The starting design is a 66-residue minibinder whose three helices lie against a chymotrypsin-1-like protein from Temnothorax ants.

The target sequence, which may be one domain of that protein: MRALACLVFIALAHAIRGNPDLYKGPLGSRDAPIGKFPYQVILRYEDISGPGVDKCGGSILNNRNILTSAYCINLDELDKLKAHVGTNFFTVPGDIYDVADVTIHEKYNETTEDYDIALIHLKTPIEYNKLVQPINLMTTDKDLFGNPCTLTGWGSRGAFNGVVIDSLQEVELIVWDNQEDLATTQFCALTGEKELALQYLFGSPLVANGNQIGILSSNGDPDELSAPTYESRLKIFTRVSDLKWISTNLKN

The starting binder: LPRLNDDEKDDLADLMRRMKQHGLDLSEILADPDYRDERGHFSAEDIARFQELGERFRAQIRARRQ

Folding the sequences together gives this model.
Amino acid sequence: MRALACLVFIALAHAIRGNPDLYKGPLGSRDAPIGKFPYQVILRYEDISGPGVDKCGGSILNNRNILTSAYCINLDELDKLKAHVGTNFFTVPGDIYDVADVTIHEKYNETTEDYDIALIHLKTPIEYNKLVQPINLMTTDKDLFGNPCTLTGWGSRGAFNGVVIDSLQEVELIVWDNQEDLATTQFCALTGEKELALQYLFGSPLVANGNQIGILSSNGDPDELSAPTYESRLKIFTRVSDLKWISTNLKN
Amino acid sequence: LPRLNDDEKDDLADLMRRMKQHGLDLSEILADPDYRDERGHFSAEDIARFQELGERFRAQIRARRQ
């Protein structure tokens, strides 16, 4: 009787969270179906003590390496950093992996946001399953301008202390690849029609046609983020184009 | 240049998606003020609209870097 009641509450809890196919998140973002984005990672710092982010997105490159934003790395608190995989919910830990080391791009510049890329090296190899899989990197097509793409991550409203939506979110964007106006390693993308962008976790992956093309570096235009709605239709990404740097710095 | 409003951002995104689906090179269109779609999928008005919205969007991005 008690075990049956527990199973009913678990099933009801999933039903209460809503059906991913029927839920439409804050204007254009939507709940991702469980297992659709098995490369998605949550990076978390336990008990962060300084200024900086305590949580980020990331992606699985292989069983030992996670790709994320350099901004997400707090070198003084690496012993507190954990990688969570195999979950669609921010409140559900999934499988947890310890971090052995990190590699920040040597040209990373916090002021210009140039080279905002880092690798997380795991202590033990990730065990792949239906909910945990690596993502390939874009290697050949450099004309991204106008391409549709998908951003996935955990999102919040507001510039600072927004509430993180528990369900993994997905949103379709269109690439704007005009390098003249951004740092040399950046591109931007627009949200689709009538969509208001959540603030997605830094390090969240941008994927086109099954290949990762970008790493979320900024949630948009400061003027739009200061508006009463705390929303921006512009997202800025580090392009995944320095494949030699990535391959050279992978650890097994 | 005036910032794009939400309807103009929607127009820009829609034009970009449709032009890319037809194999047009968006960088080429922005770089050539006399550009014409030889296959006729997009009118001169559509091309001019994309160029106008695109230039204003570029100005918005540049202002972010100020």

Binder residues Leu12, Met16, Leu26, Leu30, Phe57 and Ile61 cover a hydrophobic patch built around the target's Phe145, Ile174, Trp176 and Leu190. Around this patch, charged side chains from helices 1 and 3 and the N-terminal loop form salt bridges with the target. All structures and binding effects described here come from a structure prediction model, with nothing measured in a laboratory. Each trial changes the best design so far, called the incumbent, and is compared with it.

## Trial 1: K9N+D10Q

In helix 1, Lys9 pairs with target Glu224, while Asp10 pairs with target Arg233 and hydrogen-bonds to the backbone of Lys194. Both become neutral amides. The predicted effect is strongly negative, and the model cannot place the binder reliably. Lost charge pairing may contribute, but neither substitution can be blamed individually.

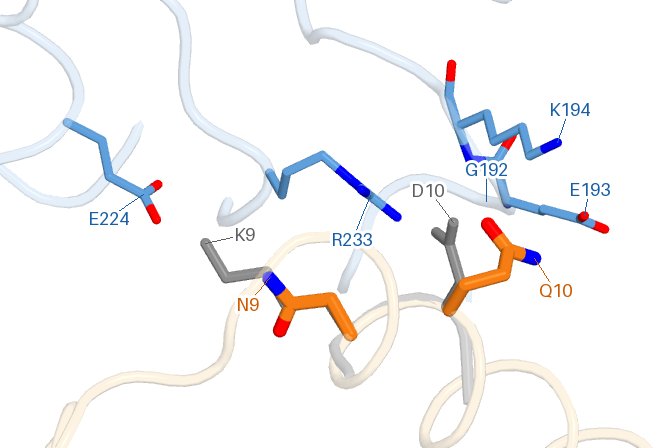
K9N+D10Q laid onto the earlier pose near target Lys194, Glu224 and Arg233, with old side chains gray, new ones orange and target residues blue. Only one of the repeated predictions is pictured each time, with dashes for its possible hydrogen bonds; only those that persist from model to model count as bonds in the text.

## Trial 2: L30Q+R64A

The binder's Leu30 rests on target Phe145 and Trp176, and its Arg64 reaches target Glu113, Ser218 and Pro222. Computed binding is essentially unchanged, so the incumbent stays. Gln30 makes no lasting contact, Ala64 only grazes the target, and binder Arg3 loses its salt bridges. New packing by binder Asp6 and Arg65 may compensate.

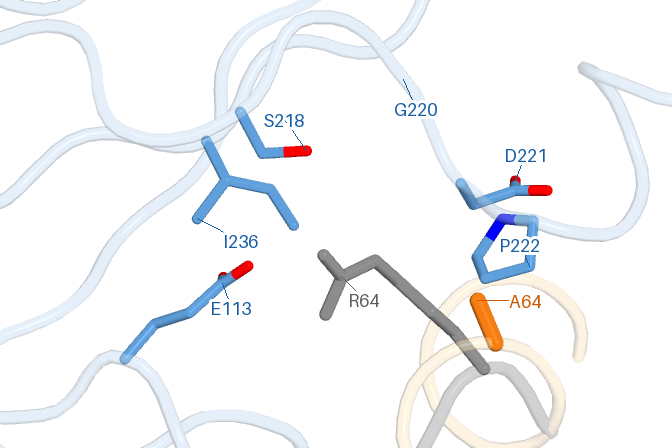
R64A beside target Glu113, Ser218 and Pro222.

## Trial 3: M16I+L26V

Binder Met16 spans target Phe145, Ile174 and Trp176, and binder Leu26 also touches Phe145. With β-branched side chains at both positions, predicted affinity falls. Val26 keeps its contact, but Ile16 trades Phe145 for Gly146, and binder Lys20 lets go of target Asp143. Methionine's longer, flexible chain may fit this patch better.

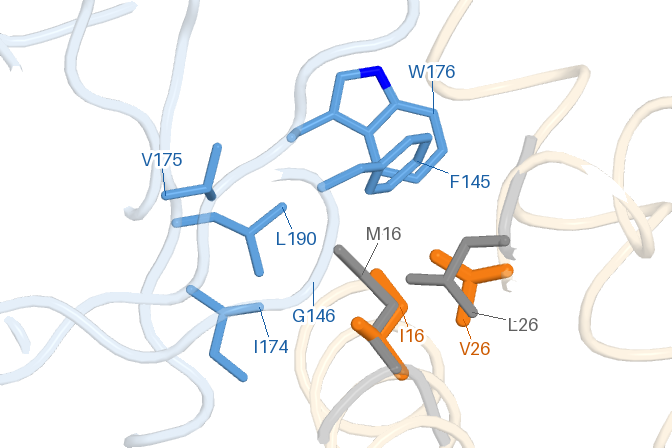
M16I+L26V with target Phe145, Ile174 and Trp176.

## Trial 4: M16W+R58H

Met16 now becomes tryptophan, while histidine replaces Arg58, which lies on target Trp176 and pairs with Glu180 and Asp181. The calculation strongly disfavors the pair. No dependable binding mode emerges, so crowding by the large ring at position 16 is only a guess.

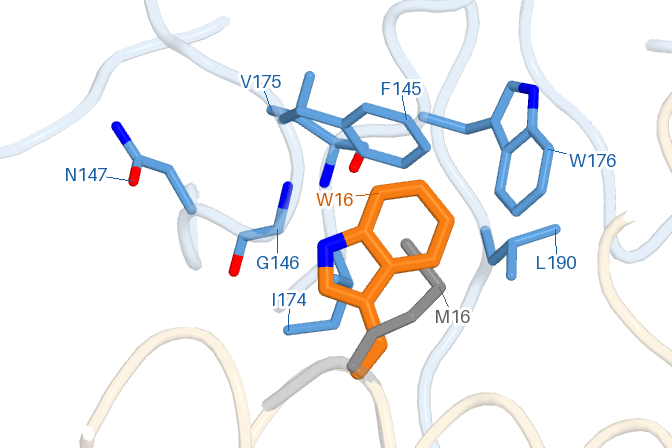
M16W laid onto the earlier pose, near target Phe145, Ile174 and Trp176.

## Trial 5: R17V+R58S

Two binder arginines give way to small residues: Arg17, which leans on target Ile174, and Arg58, with its salt bridges to target Glu180 and Asp181. Predicted affinity rises sharply, and both substitutions are carried forward.

Val17 keeps the Ile174 contact, and Ser58 hydrogen-bonds to target Asn178 and Asp181. Valine plausibly suits a hydrophobic neighbor, while serine makes polar contacts without having to immobilize a long side chain. Either could account for most of the gain.

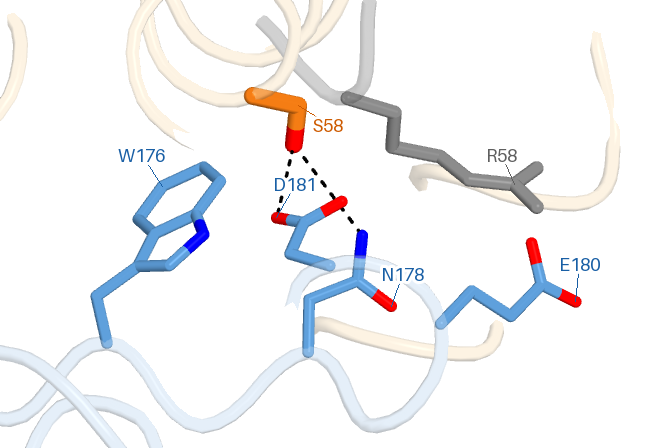
R58S with target Trp176, Asn178, Glu180 and Asp181.

## Trial 6: A13E+D14L

In the new incumbent, Ala13 touches target Pro26 and Asp14 touches target Tyr23. Computed binding goes down when they are replaced. Glu13 reaches target Ile174 and Arg233, but Leu14 finds no stable partner, and binder Lys9 and Leu12 leave target Leu190. The new salt bridge to Arg233 apparently does not repay the lost packing.

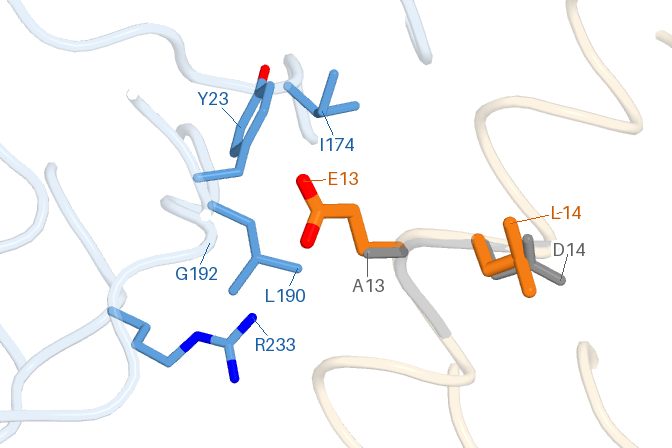
A13E+D14L near target Tyr23, Ile174 and Arg233, with the old binder laid onto the new pose.

## Trial 7: A13Y+S58R

Ala13, next to target Pro26, becomes tyrosine, and Ser58, bonded to target Asn178 and Asp181, returns to arginine. By the model, this variant is far less likely to bind. Tyr13 spreads over target Ile174 and Leu190 through Gly192, while Arg58 pairs with Asp181. Binder Lys9 and Leu12 again lose Leu190, so the ring may displace its neighbors, though losing the serine could matter as much.

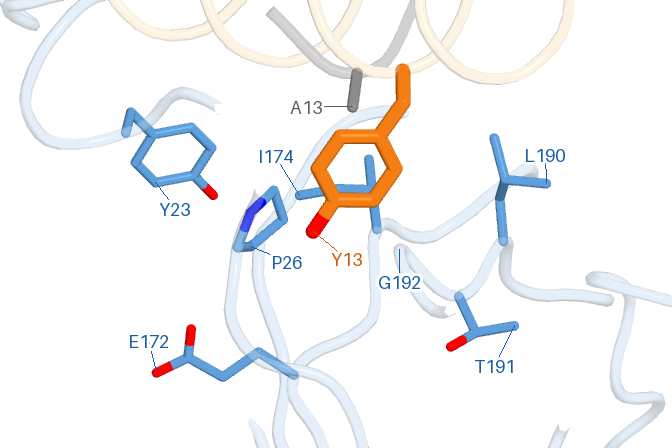
A13Y among target Pro26, Ile174, Leu190 and Gly192.

## Trial 8: R3W+L4K

Arg3 and Leu4 sit in the binder's N-terminal loop, where neither holds a consistent target contact in this incumbent. Predicted affinity falls steeply, and the model no longer settles on a placement. The contacts do not explain this result.

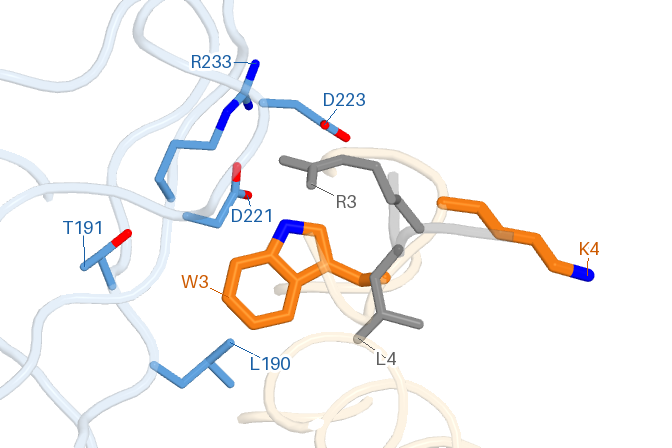
R3W+L4K laid onto the earlier pose, near target Asp221, Asp223 and Arg233.

## Trial 9: F57L+R64L

Two helix 3 residues become leucine. Phe57 lies against target Trp176, Leu190 and Leu234, while Arg64 engages target Glu113, Ser218, Gly220 and Ile236. The predicted effect is positive, making this the incumbent.

Leu57 retains Trp176 and Leu190, and Leu64 rests against target Asp221. Binder Lys9 also regains its salt bridge with target Glu224. Compact hydrophobic side chains seem sufficient at both positions, although their separate contributions are unknown.

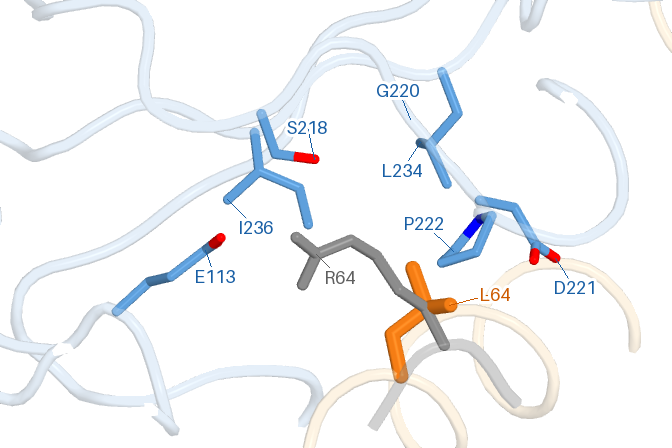
R64L with target Glu113, Ser218, Asp221 and Ile236.

## Trial 10: D6N+L64R

Binder Asp6 touches target Lys194 and holds Arg233 through a salt bridge and a backbone hydrogen bond. It becomes asparagine, while Leu64, beside target Asp221, reverts to arginine. The calculation disfavors the result. Arg64 recovers its bridge to target Glu113, but Asn6 merely rests against Arg233. This suggests that the charge pair at position 6 is the more useful of the two.

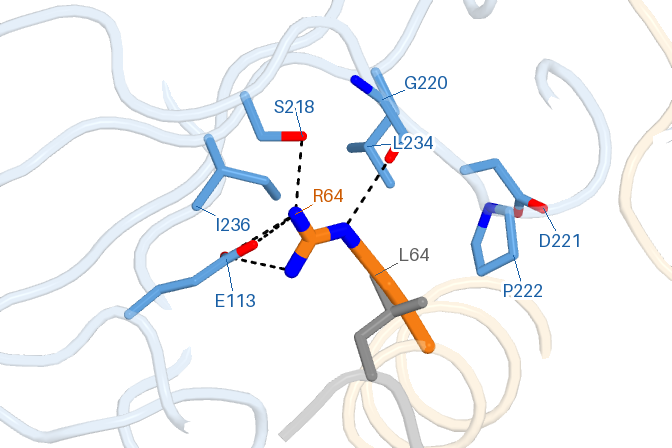
L64R near target Glu113, Pro222 and Ile236.

## Trial 11: R3A+S27N

Binder Arg3 now pairs with target Asp221 and Asp223, and Ser27 in helix 2 just brushes target Phe145. Computed binding goes down a long way. Asn27 settles against Phe145, but Ala3 is out of contact, and binder Lys9 and Gln60 lose their polar links to target Glu224, with Gln60 also releasing Asp221. The cost may come from this wider loosening more than from the arginine's own salt bridges.

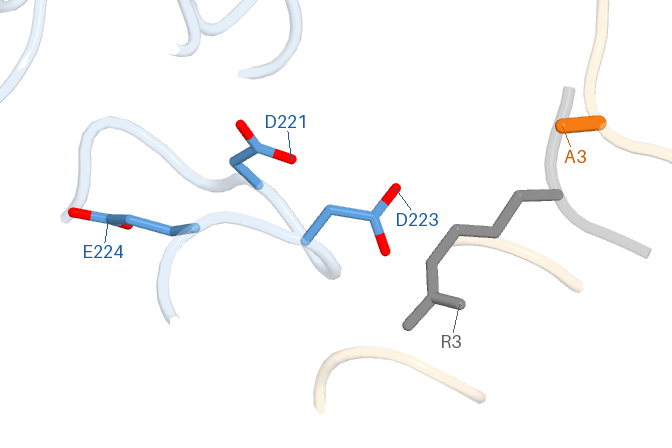
R3A beside target Asp221, Asp223 and Glu224.

## Trial 12: M16I+F50L

Binder Met16 covers target Phe145, Ile174, Trp176 and Leu190, and Phe50 in helix 3 also meets Trp176. The variant is much less likely to bind, according to the model. Ile16 keeps only Ile174 and Trp176, Leu50 disengages, and the binder moves on the surface. Both Ile16 variants lose that position's contact with Phe145, which supports the idea that methionine's reach matters.

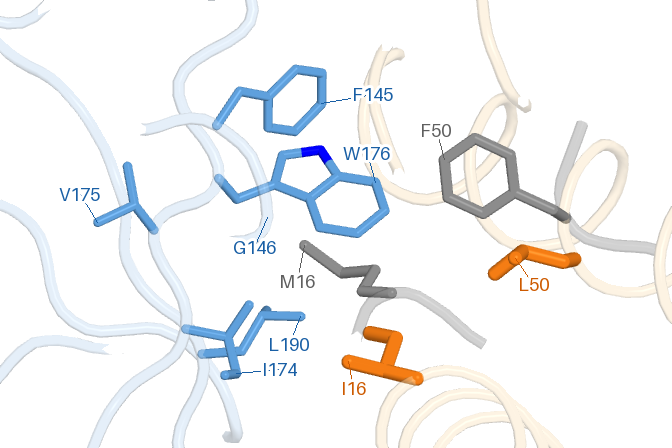
M16I+F50L with target Phe145, Ile174, Trp176 and Leu190.

## Trial 13: L12Q+D14F

In helix 1, Leu12 sits against target Trp176, while Asp14 has no regular partner in this incumbent. The predicted effect is large and negative. Phe14 finds target Tyr23, but Gln12 loses Trp176, the binder shifts, and its Arg3 gives up its salt bridges. A polar amide is probably a poor replacement for leucine in the hydrophobic patch.

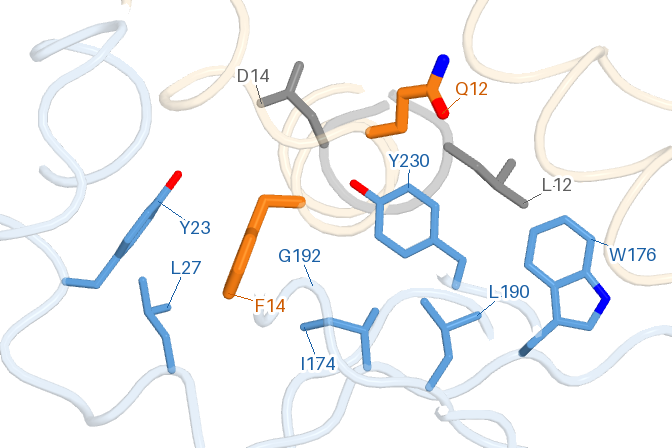
L12Q+D14F near target Tyr23, Trp176 and Leu190.

## Trial 14: V17R+S58R

Both original arginines return, replacing Val17 on target Ile174 and Ser58 at target Asn178 and Asp181. Predicted affinity falls sharply. Arg17 still touches Ile174, and Arg58 rebuilds its bridges to target Glu180 and Asp181. The result mirrors trial 5, suggesting that those bridges do not cover the cost of ordering and partly desolvating long, charged side chains.

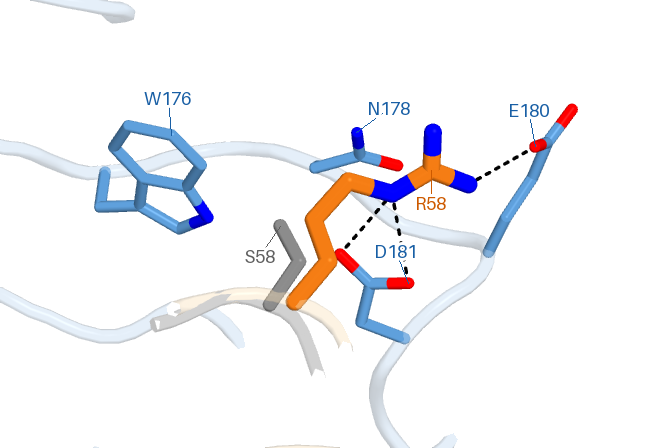
S58R with target Asn178, Glu180 and Asp181.

## Trial 15: F50W+I61W

Tryptophan replaces both Phe50, which touches target Trp176, and Ile61, which nestles among target Trp176, Asp181, Leu182, Cys188 and Leu234. This is heavily disfavored by the calculation. Trp50 adds target Phe145, but Trp61 leaves most of its old neighbors for Gln186, Phe187 and Ile236, and binder Ser58 loses its bond to target Asn178. The pocket around position 61 is probably too small for an indole ring.

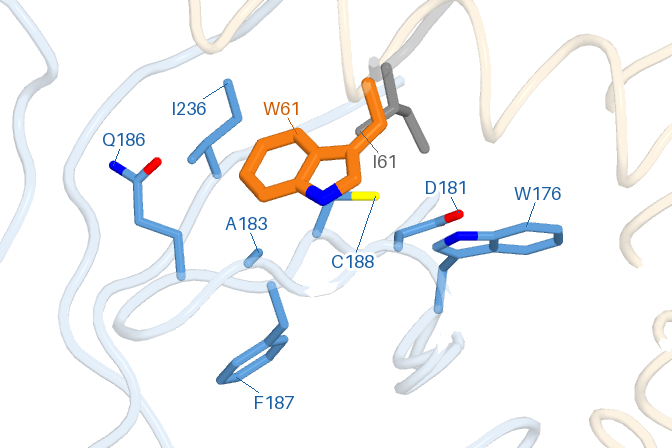
I61W among target Trp176, Asp181, Gln186, Phe187 and Ile236.

## Trial 16: L12I+V17I

Leu12, on target Trp176, and Val17, on target Ile174, both become isoleucine. Computed binding goes down drastically, leaving no trustworthy structure of the complex. There are no new contacts to explain it, but such modest substitutions hint that exact shape matters on this face of helix 1.

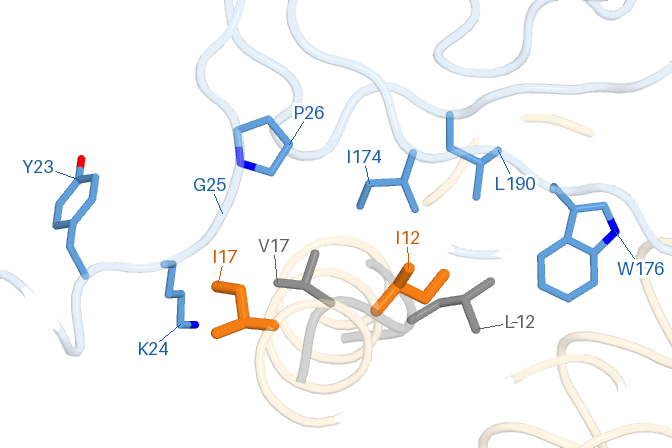
L12I+V17I laid onto the earlier pose, near target Ile174, Trp176 and Leu190.

## Trial 17: K9Y+A13I

Binder Lys9 pairs with target Glu224 and lies along Arg233, while Ala13 touches target Gly192. The calculation favors the pair, and both substitutions are kept.

Tyr9 lies against Arg233, and Ile13 reaches target Pro26 and Leu190. Aromatic rings often pack well against arginine, and isoleucine may fill space that alanine leaves empty. Together they appear to outweigh the loss of the binder's Lys9 and Arg3 salt bridges.

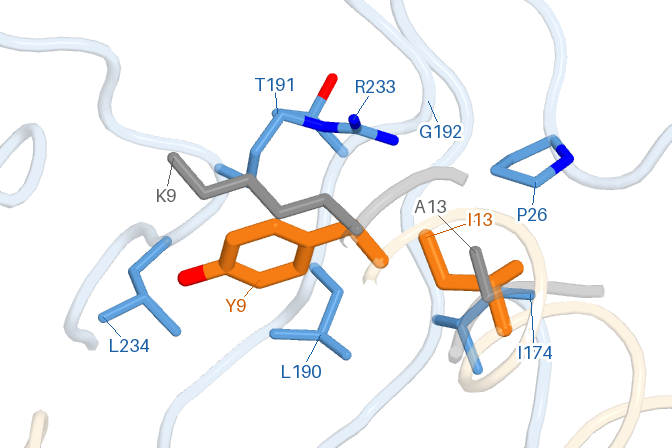
K9Y+A13I with target Pro26, Leu190, Gly192 and Arg233.

## What the target wants

The best design comes from trial 17 and carries K9Y+A13I+R17V+F57L+R58S+R64L. By the model, it is far more likely to bind than the starting design.

Its sequence: LPRLNDDEYDDLIDLMVRMKQHGLDLSEILADPDYRDERGHFSAEDIARFQELGERLSAQIRALRQ

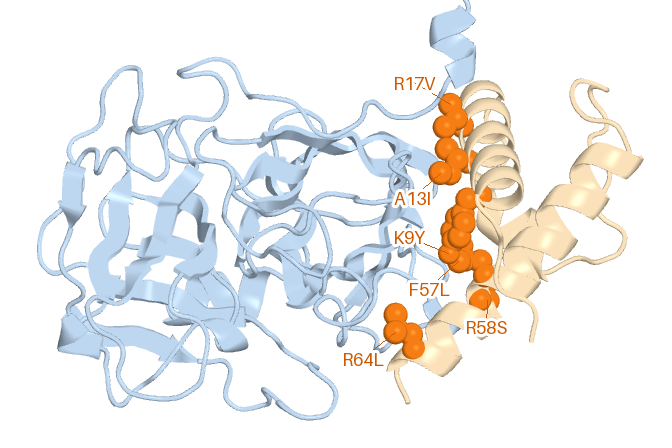
The final complex, with the target pale blue, the binder pale orange and side chains that differ from the start as orange spheres.

The predictions favor a closely fitted hydrophobic center. Binder Leu12, Met16, Leu30, Leu57 and Ile61 surround target Trp176, while binder Leu26 covers target Phe145, Val17 meets target Ile174, and Ile13 spans target Pro26 and Leu190. Medium-sized nonpolar side chains suit these positions, with flexible methionine preferred at 16.

At the rim, the favored design sets binder Asp6 and Asp10 against target Lys194 and Arg233, with Tyr9 alongside that arginine. Binder Lys20, Arg62 and Arg65 pair with target Asp143, Asp181 and Asp114, respectively. A small hydrogen-bonding residue suits position 58, and leucine serves at 64.

The predictions argue against arginines at 17 and 58 together, tryptophan at 16 or 61, glutamate or tyrosine at 13, and replacing binder Arg3, Leu12 or Phe50. Because every trial changes two residues, these preferences remain inferences. Across the trials, the model tends to reward a close fit around the target's Trp176 more than added bulk or extra salt bridges.